User: The target is a phage related tail protein from Escherichia coli: MSLRRKTQNCRLVLGVAKDSAEMAALRKQARQLGDNTAASADDAAGAQIIIAKAGGDVDAIQAATPVTLNMALANRRTMEENAALLMGMKSAFQLSNDKVAHIGDVLSMTMNKTAADFDGMSDALTYAAPVAKNAGVSIEETAAMVGALHDAKITGSMAGTGSRAVLSRLQAPTGKAWDALKELGVKTSDSKGNTRPVFTILKEMQASFEKNRLGTAQQAEYMKTIFGEEASSAAAVLMTAASTGKLDKLTAAFKASDGKTAELVNIMQDNLGGDFKEFQSAYEAVGTDLFDQQEGALRKLTQTATKVCVKTRRLDPEKQITGVNHRPHCRWCTGADCCHRCHWPRSLAGYHWHQCHHRGSRRNGGNLHDGWQCCYDGHRGD

The starting design is a 64-residue minibinder: GKTLKERLKEIFFEFMQDIGQVLMKIRVDKEDGDQDDDEIDRLLAERGEKFERDLRRAFEEARR

Here is the predicted structure of the unmutated complex.
Amino acid sequence: MSLRRKTQNCRLVLGVAKDSAEMAALRKQARQLGDNTAASADDAAGAQIIIAKAGGDVDAIQAATPVTLNMALANRRTMEENAALLMGMKSAFQLSNDKVAHIGDVLSMTMNKTAADFDGMSDALTYAAPVAKNAGVSIEETAAMVGALHDAKITGSMAGTGSRAVLSRLQAPTGKAWDALKELGVKTSDSKGNTRPVFTILKEMQASFEKNRLGTAQQAEYMKTIFGEEASSAAAVLMTAASTGKLDKLTAAFKASDGKTAELVNIMQDNLGGDFKEFQSAYEAVGTDLFDQQEGALRKLTQTATKVCVKTRRLDPEKQITGVNHRPHCRWCTGADCCHRCHWPRSLAGYHWHQCHHRGSRRNGGNLHDGWQCCYDGHRGD
Amino acid sequence: GKTLKERLKEIFFEFMQDIGQVLMKIRVDKEDGDQDDDEIDRLLAERGEKFERDLRRAFEEARR
């Protein structure tokens, strides 16, 4: 009932017919995302509605909904909560649909590399993102600022308003702030009037304090004059983070974050997918037949969880990305349709390919297009 | 109320999220050179114990 109602709501938001190819694709996606994971088709449909309400068309929904699942598995939030954050940031930074996966990876990496949690980051970016966009500051740089503030216990909306104040005061300093920056010898715009990079400005301010050997009281006066009393603590944290290279390191990590949440999920599926199916089978049976064997079901579920924890401890996500633990495959190959998945050993040096075996001869003059079975593994033959 | 099956699905999804968070921590800590094996082992034990407690509670509530 809840899945059916959510699918109806999504259709009404999109303004398409209930029997349309678009709605068939969205229903299929919701069911596929619920397949073999604990995420329900209902959760996926809820995320689809949130994306549609944010103005996403069918293509945007299809691109973004899997990203919300990957984000949910990287944090403790629902697909719907992640969809709202994801689309809010996409809108605030005016990013195209093809950047949705990247946005999800940046958000997830920020929560894992810094002290920023979901609510803290959501609140902070709500305040900081519009000003950052206008100042030409990327989502990666903005996330680095917010994360560094959280590491210093300036969290949530305070991290957001602190970042906003730093950005706005350096983008268009006026009055005493302009005079103070001029006294420090720090320019905020280039000769063409374009705003200089904020992290560079922050580094130059710190270097000027050191070059002029300013005492702590003098530094505090400059900080309050330039950034205002309320934002001066955030500005001090950001100046230190810029000067130590922390903001640049975080920004670089976020720029290189593409695929990180999807890779995590693939590692989970490749190494734990069978155990997850054991969980699913165990609880799918509980509602009818396990009344008399409640303790047995609990023991099985607990034993599987212990196995998952042990496997998780032994996993190296970087090694799983390379695929060095491939299992053997046997495939039927007929013509061109299936052979793009079969590799001859030249691309897999050190592995043994099974010979392709002719299984069904036919009229093509004995060409390799006949029914062939191709098998390979890293360790075993037929 | 929620059925036992619905509650068990939620508990399982939460466990998958806990495992995903631990995997991300392992990866991030390794990149930063900060990996603390005792902390990872403690987190995994805590998350497994939480999963077991949540399961037991769900079965107890369903028997009422």
């Amino acid at each position: 009932m809840s899945l059916r109602r959510k699918t109806q709501n999504c259709r009404l938001v999109l303004g398409v017919a209930k029997d349309s190819a678009e709605m068939a694709a969205l229903r299929k996606q919701a069911r596929q995302l619920g397949d073999n994971t604990a995420a329900s088709a209902d959760d996926a449909a809820g995320a689809q509605i949130i994306i549609a309400k944010a103005g996403g068309d069918v293509d945007a929904i299809q691109a973004a909904t899997p990203v919300t699942l990957n984000m949910a598995l990287a944090n403790r939030r629902t697909m719907e909560e992640n969809a709202a954050l994801l689309m809010g940031m996409k809108s605030a930074f005016q990013l195209s649909n093809d950047k949705v996966a990247h946005i999800g990876d940046v958000l997830s990496m920020t929560m894992n590399k810094t002290a920023a949690d979901f609510d803290g980051m959501s609140d902070a970016l709500t305040y900081a993102a519009p000003v950052a966009k206008n100042a030409g500051v990327s989502i990666e740089e903005t996330a680095a600022m917010v994360g560094a503030l959280h590491d210093a216990k300036i969290t949530g909306s305070m991290a957001g308003t602190g970042s906003r104040a730093v950005l706005s005061r350096l983008q268009a300093p006026t009055g005493k702030a302009w005079d103070a920056l001029k006294e420090l010898g720090v320019k905020t715009s280039d000769s063409k009037g374009n705003t200089r990079p904020v992290f560079t400005i922050l580094k130059e301010m710190q270097a000027s304090f050191e070059k002029n050997r300013l005492g702590t009281a003098q530094q505090a006066e400059y900080m309050k004059t330039i950034f205002g009393e309320e934002a001066s603590s955030a500005a001090a944290v950001l100046m230190t983070a810029a000067s130590t290279g922390k903001l640049d390191k975080l920004t670089a990590a976020f720029k290189a974050s593409d695929g990180k949440t999807a890779e995590l999920v693939n590692i989970m599926q490749d190494n734990l997918g069978g155990d997850f199916k054991e969980f699913q089978s165990a609880y799918e049976a509980v509602g009818t037949d396990l009344f008399d064997q409640q303790e047995g079901a609990l023991r099985k579920l607990t034993q599987t969880a212990t196995k998952v924890c042990v496997k998780t401890r032994r996993l190296d996500p970087e090694k799983q990305i390379t695929g060095v633990n491939h299992r053997p495959h046997c495939r039927w190959c007929t013509g061109a349709d299936c052979c793009h998945r079969c590799h001859w050993p030249r691309s897999l040096a050190g592995y043994h390919w099974h010979q392709c075996h002719h299984r069904g001869s036919r009229r093509n003059g004995g060409n390799l297009h006949d029914g062939w079975q191709c098998c390979y593994d890293g360790h075993r033959g037929d | 109320g929620k059925t036992l099956k619905e509650r068990l699905k939620e508990i399982f999804f939460e466990f998958m999220q806990d495992i995903g968070q631990v995997l991300m921590k392992i990866r991030v800590d390794k990149e930063d050179g900060d990996q603390d094996d005792d902390e990872i082992d403690r987190l995994l034990a805590e998350r497994g114990e939480k999963f077991e407690r949540d399961l037991r509670r769900a079965f107890e509530e369903a028997r009422r």

Where does it sit?

Expert: Its two helices lie against a mostly helical site. Binder F12, F15, M16 and F51 meet a hydrophobic surface around target F276 and F279, while binder L55 and F59 cover target L298 and L301. Acidic binder residues pair with target R76, K113, K260 and R313. All structures and outcomes here are computed, and none is measured.

User: Binder F12 rests against target A38, F276, F279 and Y283, while binder G48 only grazes target C309. What does F12L/G48K do?

Expert: This mutant is more likely to bind, by the model, and becomes the current lead. L12 keeps only target F279 in this pose, but K48 reaches target A305, T306 and C309 and hydrogen bonds to T306. Lysine may fill space that glycine leaves empty and steady the helix, though neither mutation can be credited alone.

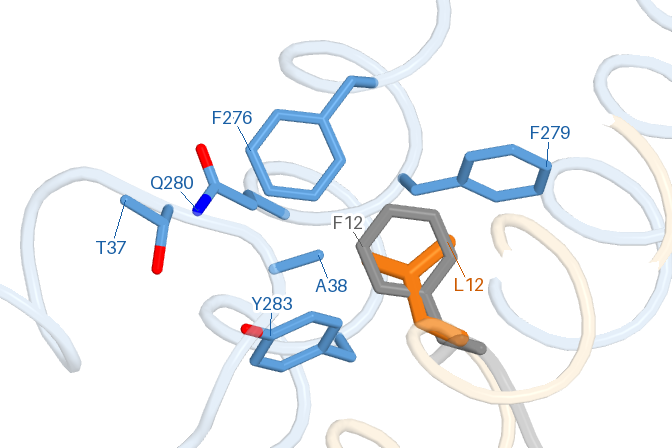
F12L is shown with the old side chain in gray, the new one in orange, and target residues including A38, F276, F279 and Y283 in blue. Only one of the repeated predictions is pictured each time, with dashes for its possible hydrogen bonds; the text follows the consensus of the predictions, so the two can differ.

User: Binder I26 touches target P317. What about I26K?

Expert: It is expected to help, and it joins the current lead. K26 still touches P317 and adds hydrogen bonds to the backbone of target T312, R313 and L315. A target helix ends here, so the lysine's positive tip probably caps exposed carbonyl oxygens.

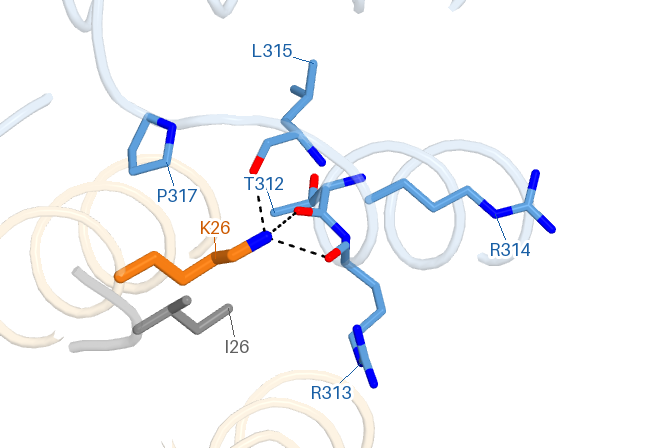
I26K is shown beside target T312, R313, L315 and P317.

User: Binder V28 hardly reaches target N112. How does V28D fare?

Expert: The mutant is less likely to bind, by the model. D28 makes little contact either, and binder F13 loses target A38 and L69. The local contacts don't explain the result, although aspartate's poor fit in helices may contribute.

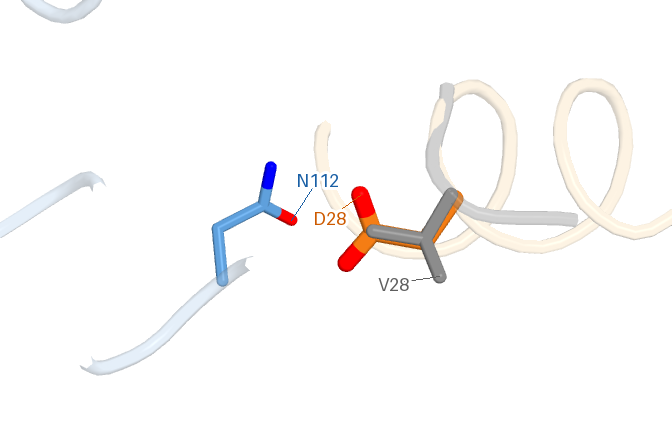
V28D is shown next to target N112.

User: Binder M16 lies among target A38, L73, M268 and F276. What happens with M16Q?

Expert: The predicted chance of binding is about the same, so the current lead keeps methionine. Q16 retains all those neighbors except A38. Glutamine's similar length and flexibility may let it fill much the same space.

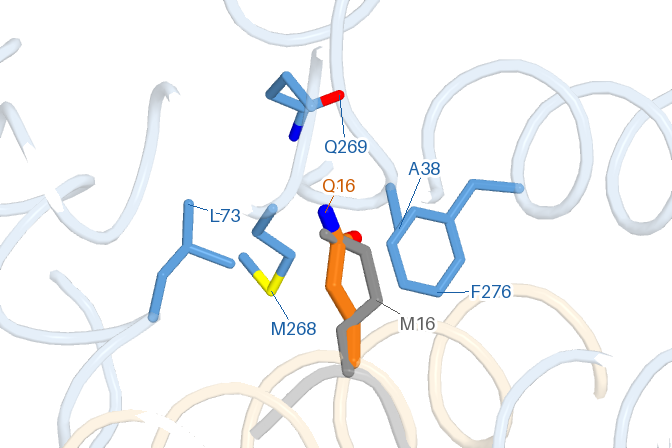
M16Q is shown among target A38, L73, M268 and F276.

User: Binder K26 bonds to the target backbone, and binder K50 sits near the like charge of target R76. What about K26Q/K50D?

Expert: The pair is expected to hurt. Q26 keeps a hydrogen bond only to target T312, and D50 finds no stable partner. A poorer helix cap is a plausible cause, but the effect of K50D cannot be separated out.

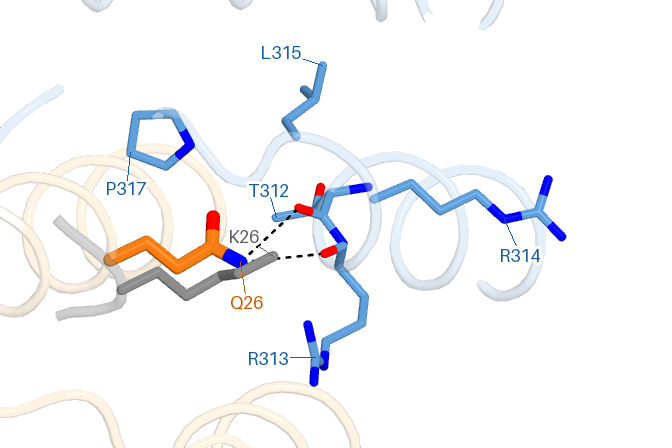
K26Q is shown with target T312, R313, L315 and P317.

User: Binder L12 now touches target A38 and F279, and binder K48 meets target A305, T306 and C309. What does reverting them with L12F/K48G do?

Expert: By the model, it makes binding less likely. F12 adds target F276, while G48 has no lasting contact. This supports the earlier pair of mutations without showing which matters more.

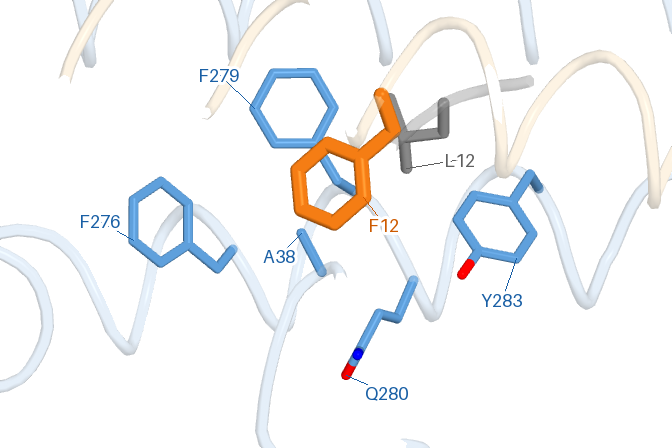
L12F is shown against target A38, F276, F279 and Y283.

User: Binder L44 lies on target C309, T312 and R313, and binder L55 on target L298 and L301. How does L44W/L55M do?

Expert: It is expected to hurt badly. M55 keeps the same partners, but W44 loses C309, and binder I19, V22 and K26 all lose interactions with target T312. The bulky tryptophan may disturb that region, though L55M could share the blame.

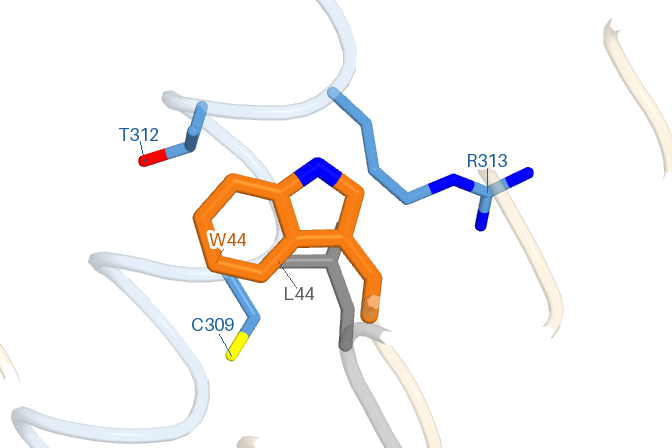
L44W is shown beside target C309, T312 and R313.

User: Binder M16 meets target A38, L73, M268 and F276, and binder I19 meets target M268, V308 and T312. What about M16W/I19S?

Expert: This mutant is far less likely to bind, by the model. No reliable pose emerges, so its contacts are unknown. Tryptophan might crowd the interface, while serine might leave a hydrophobic patch uncovered.

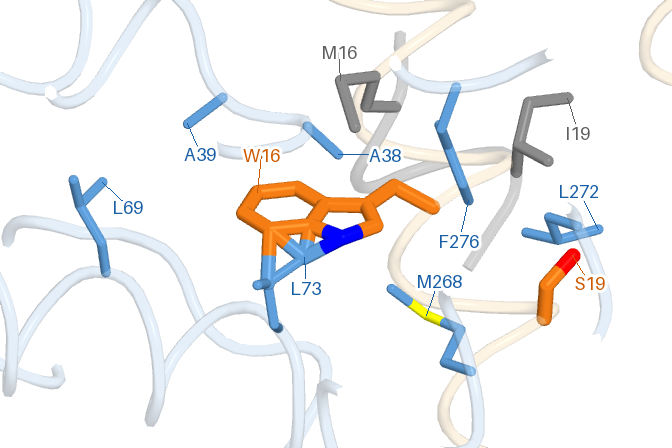
M16W/I19S is shown with target residues including A38, L73, M268 and F276.

User: Binder F59 spans target V286, Q294, L298 and L301. What does F59T do?

Expert: That mutation is expected to hurt. T59 reaches only L298, which suggests that a small, polar side chain cannot cover this mostly nonpolar patch.

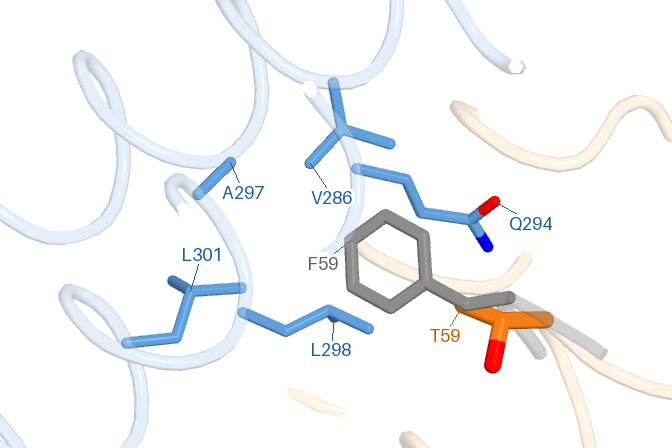
F59T is shown among target V286, Q294, L298 and L301.

User: Binder Q17 hydrogen bonds to the backbone of target A72 and R77 and touches target L73 and R76. And Q17D?

Expert: Binding becomes much less likely, by the model. D17 still touches R76, but trades the original hydrogen bonds for bonding to the backbone of target N75. Aspartate is shorter and its side chain cannot donate a hydrogen bond, so it probably cannot bridge the backbone as glutamine does.

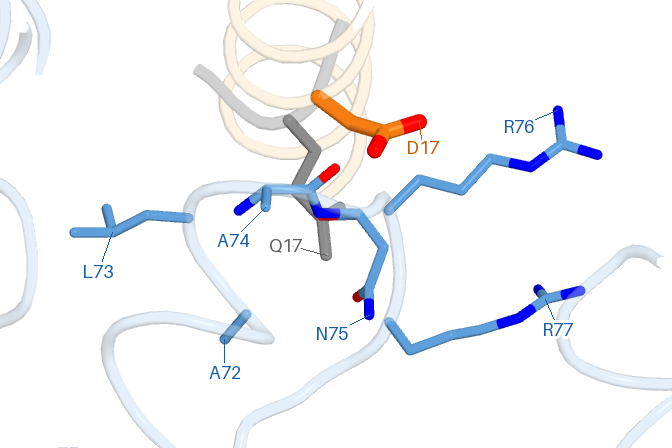
Q17D is shown beside target A72, L73, N75, R76 and R77.

User: Returning to binder F59, on target V286, Q294, L298 and L301, how does F59I compare with the current lead?

Expert: It is expected to hurt. I59 holds V286 and L298 but misses Q294 and L301. Taken with threonine, this suggests that the position needs phenylalanine's reach as well as its hydrophobicity.

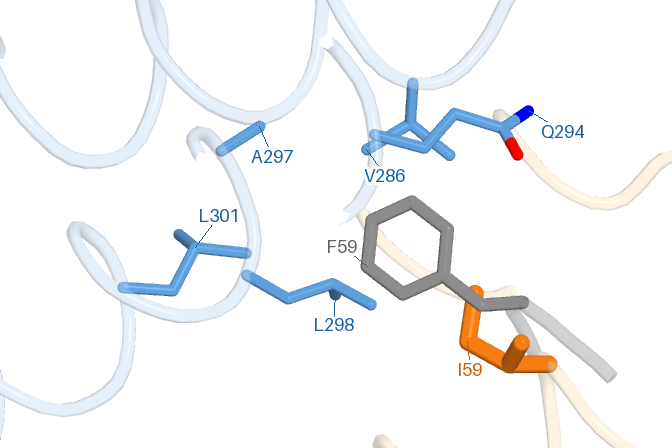
F59I is shown among target V286, Q294, L298 and L301.

User: Binder E14 just brushes target R76, and binder L44 rests on target C309, T312 and R313. What about E14Q/L44Y?

Expert: The mutant is less likely to bind, by the model. Q14 stays peripheral. Y44 keeps leucine's partners and adds hydrogen bonds to T312 and R313, yet binder M16 loses target L73 and F276. As with tryptophan, a large ring here may unsettle packing elsewhere, though neither is tested alone.

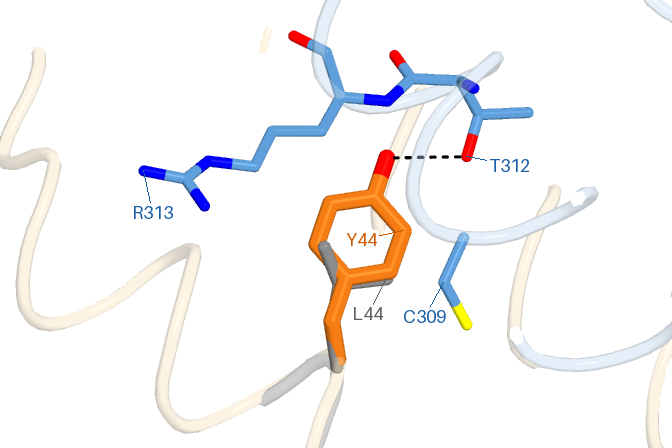
L44Y is shown near target C309, T312 and R313, with the old binder overlaid on the new pose.

User: Binder L23 nestles against target L264, M268, T312 and L315. What does L23F change?

Expert: It is expected to make little difference, so leucine stays. F23 keeps L264 and L315 and exchanges the others for target I267 and P317. The gains and losses seem to cancel.

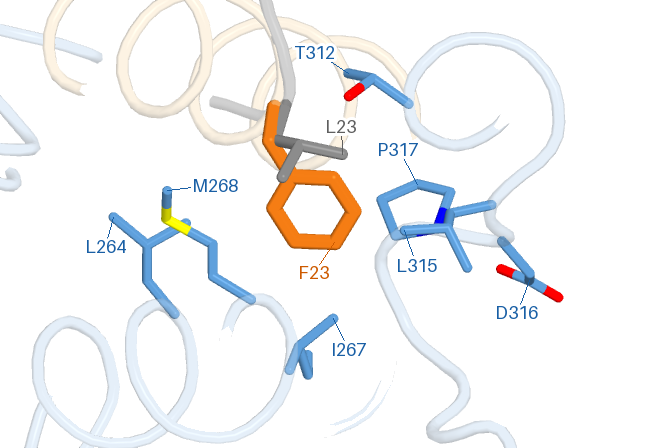
L23F is shown with target L264, I267, M268, T312, L315 and P317.

User: Binder R27 touches target K260, P317 and E318 and hydrogen bonds to the K260 backbone. How does R27M fare?

Expert: By the model, this mutant is more likely to bind, and it becomes the current lead. M27 gives up the hydrogen bond and lies against target K260, E263, L264, I267 and P317. A flexible nonpolar chain probably suits that surface better, and it removes a positive charge near K260.

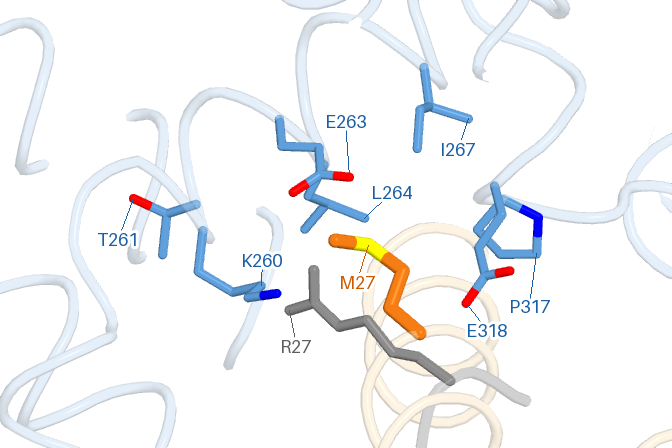
R27M is shown among target K260, E263, L264, I267 and P317.

User: Binder L12 now contacts target A38, F276, F279 and Y283. Binder K30 forms a salt bridge with target D316 and touches target E318. What about L12Y/K30G?

Expert: Together they are expected to hurt. Y12 hydrogen bonds to the backbone of target L272 and G273 but loses F279 and Y283, and G30 has no steady partner. The binder shifts, and its F15 leaves target F279 and V308. Tyrosine's bulk, the lost salt bridge or glycine's flexibility could each contribute.

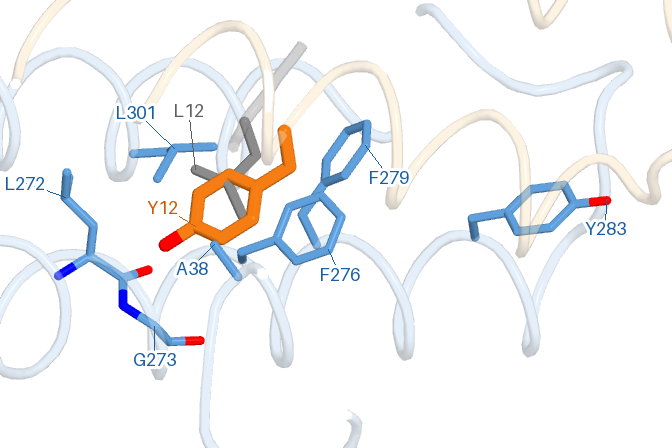
L12Y is shown beside target A38, L272, G273, F276, F279 and Y283.

User: Which design comes out best overall?

Expert: The one carrying F12L/I26K/R27M/G48K: GKTLKERLKEILFEFMQDIGQVLMKKMVDKEDGDQDDDEIDRLLAERKEKFERDLRRAFEEARR

It is far more likely to bind than the starting design, by the model, and its interface is predicted with confidence.

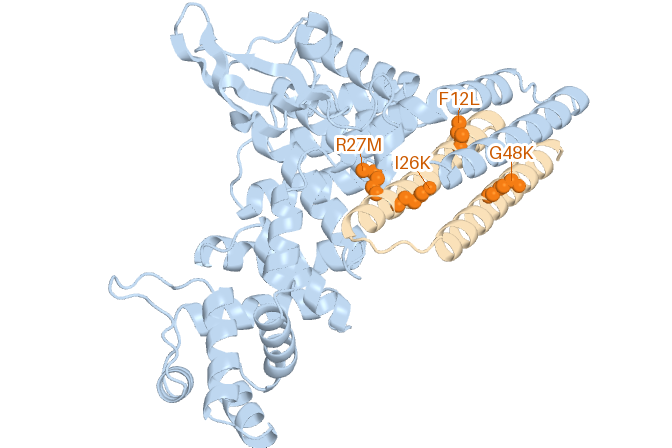
The final complex is shown with the target in pale blue, the binder in pale orange and the side chains changed by F12L/I26K/R27M/G48K as orange spheres.

User: What does this target want from a binder?

Expert: The predictions favor a long hydrophobic face with polar side chains that reach the target's backbone. On the binder, L12, F13, F15, M16, I19, L23, L44, F51, L55 and F59 supply much of that face, though several are never varied alone or at all. Position 59 does best with a large aromatic ring and position 27 with a flexible nonpolar chain, while 16 tolerates glutamine and 23 phenylalanine.

For polar contacts, they favor binder Q17 against the backbone of target A72 and R77, and binder K26 at the helix end near target T312. Binder K48, beside target T306, is favored in combination with L12.

They argue against aspartate at binder positions 17 and 28 and smaller side chains at 59. With less certainty, because the mutations come in pairs, they also disfavor large rings at 12, 16 and 44, serine at 19, glutamine at 26, and glycine at 30 or 48.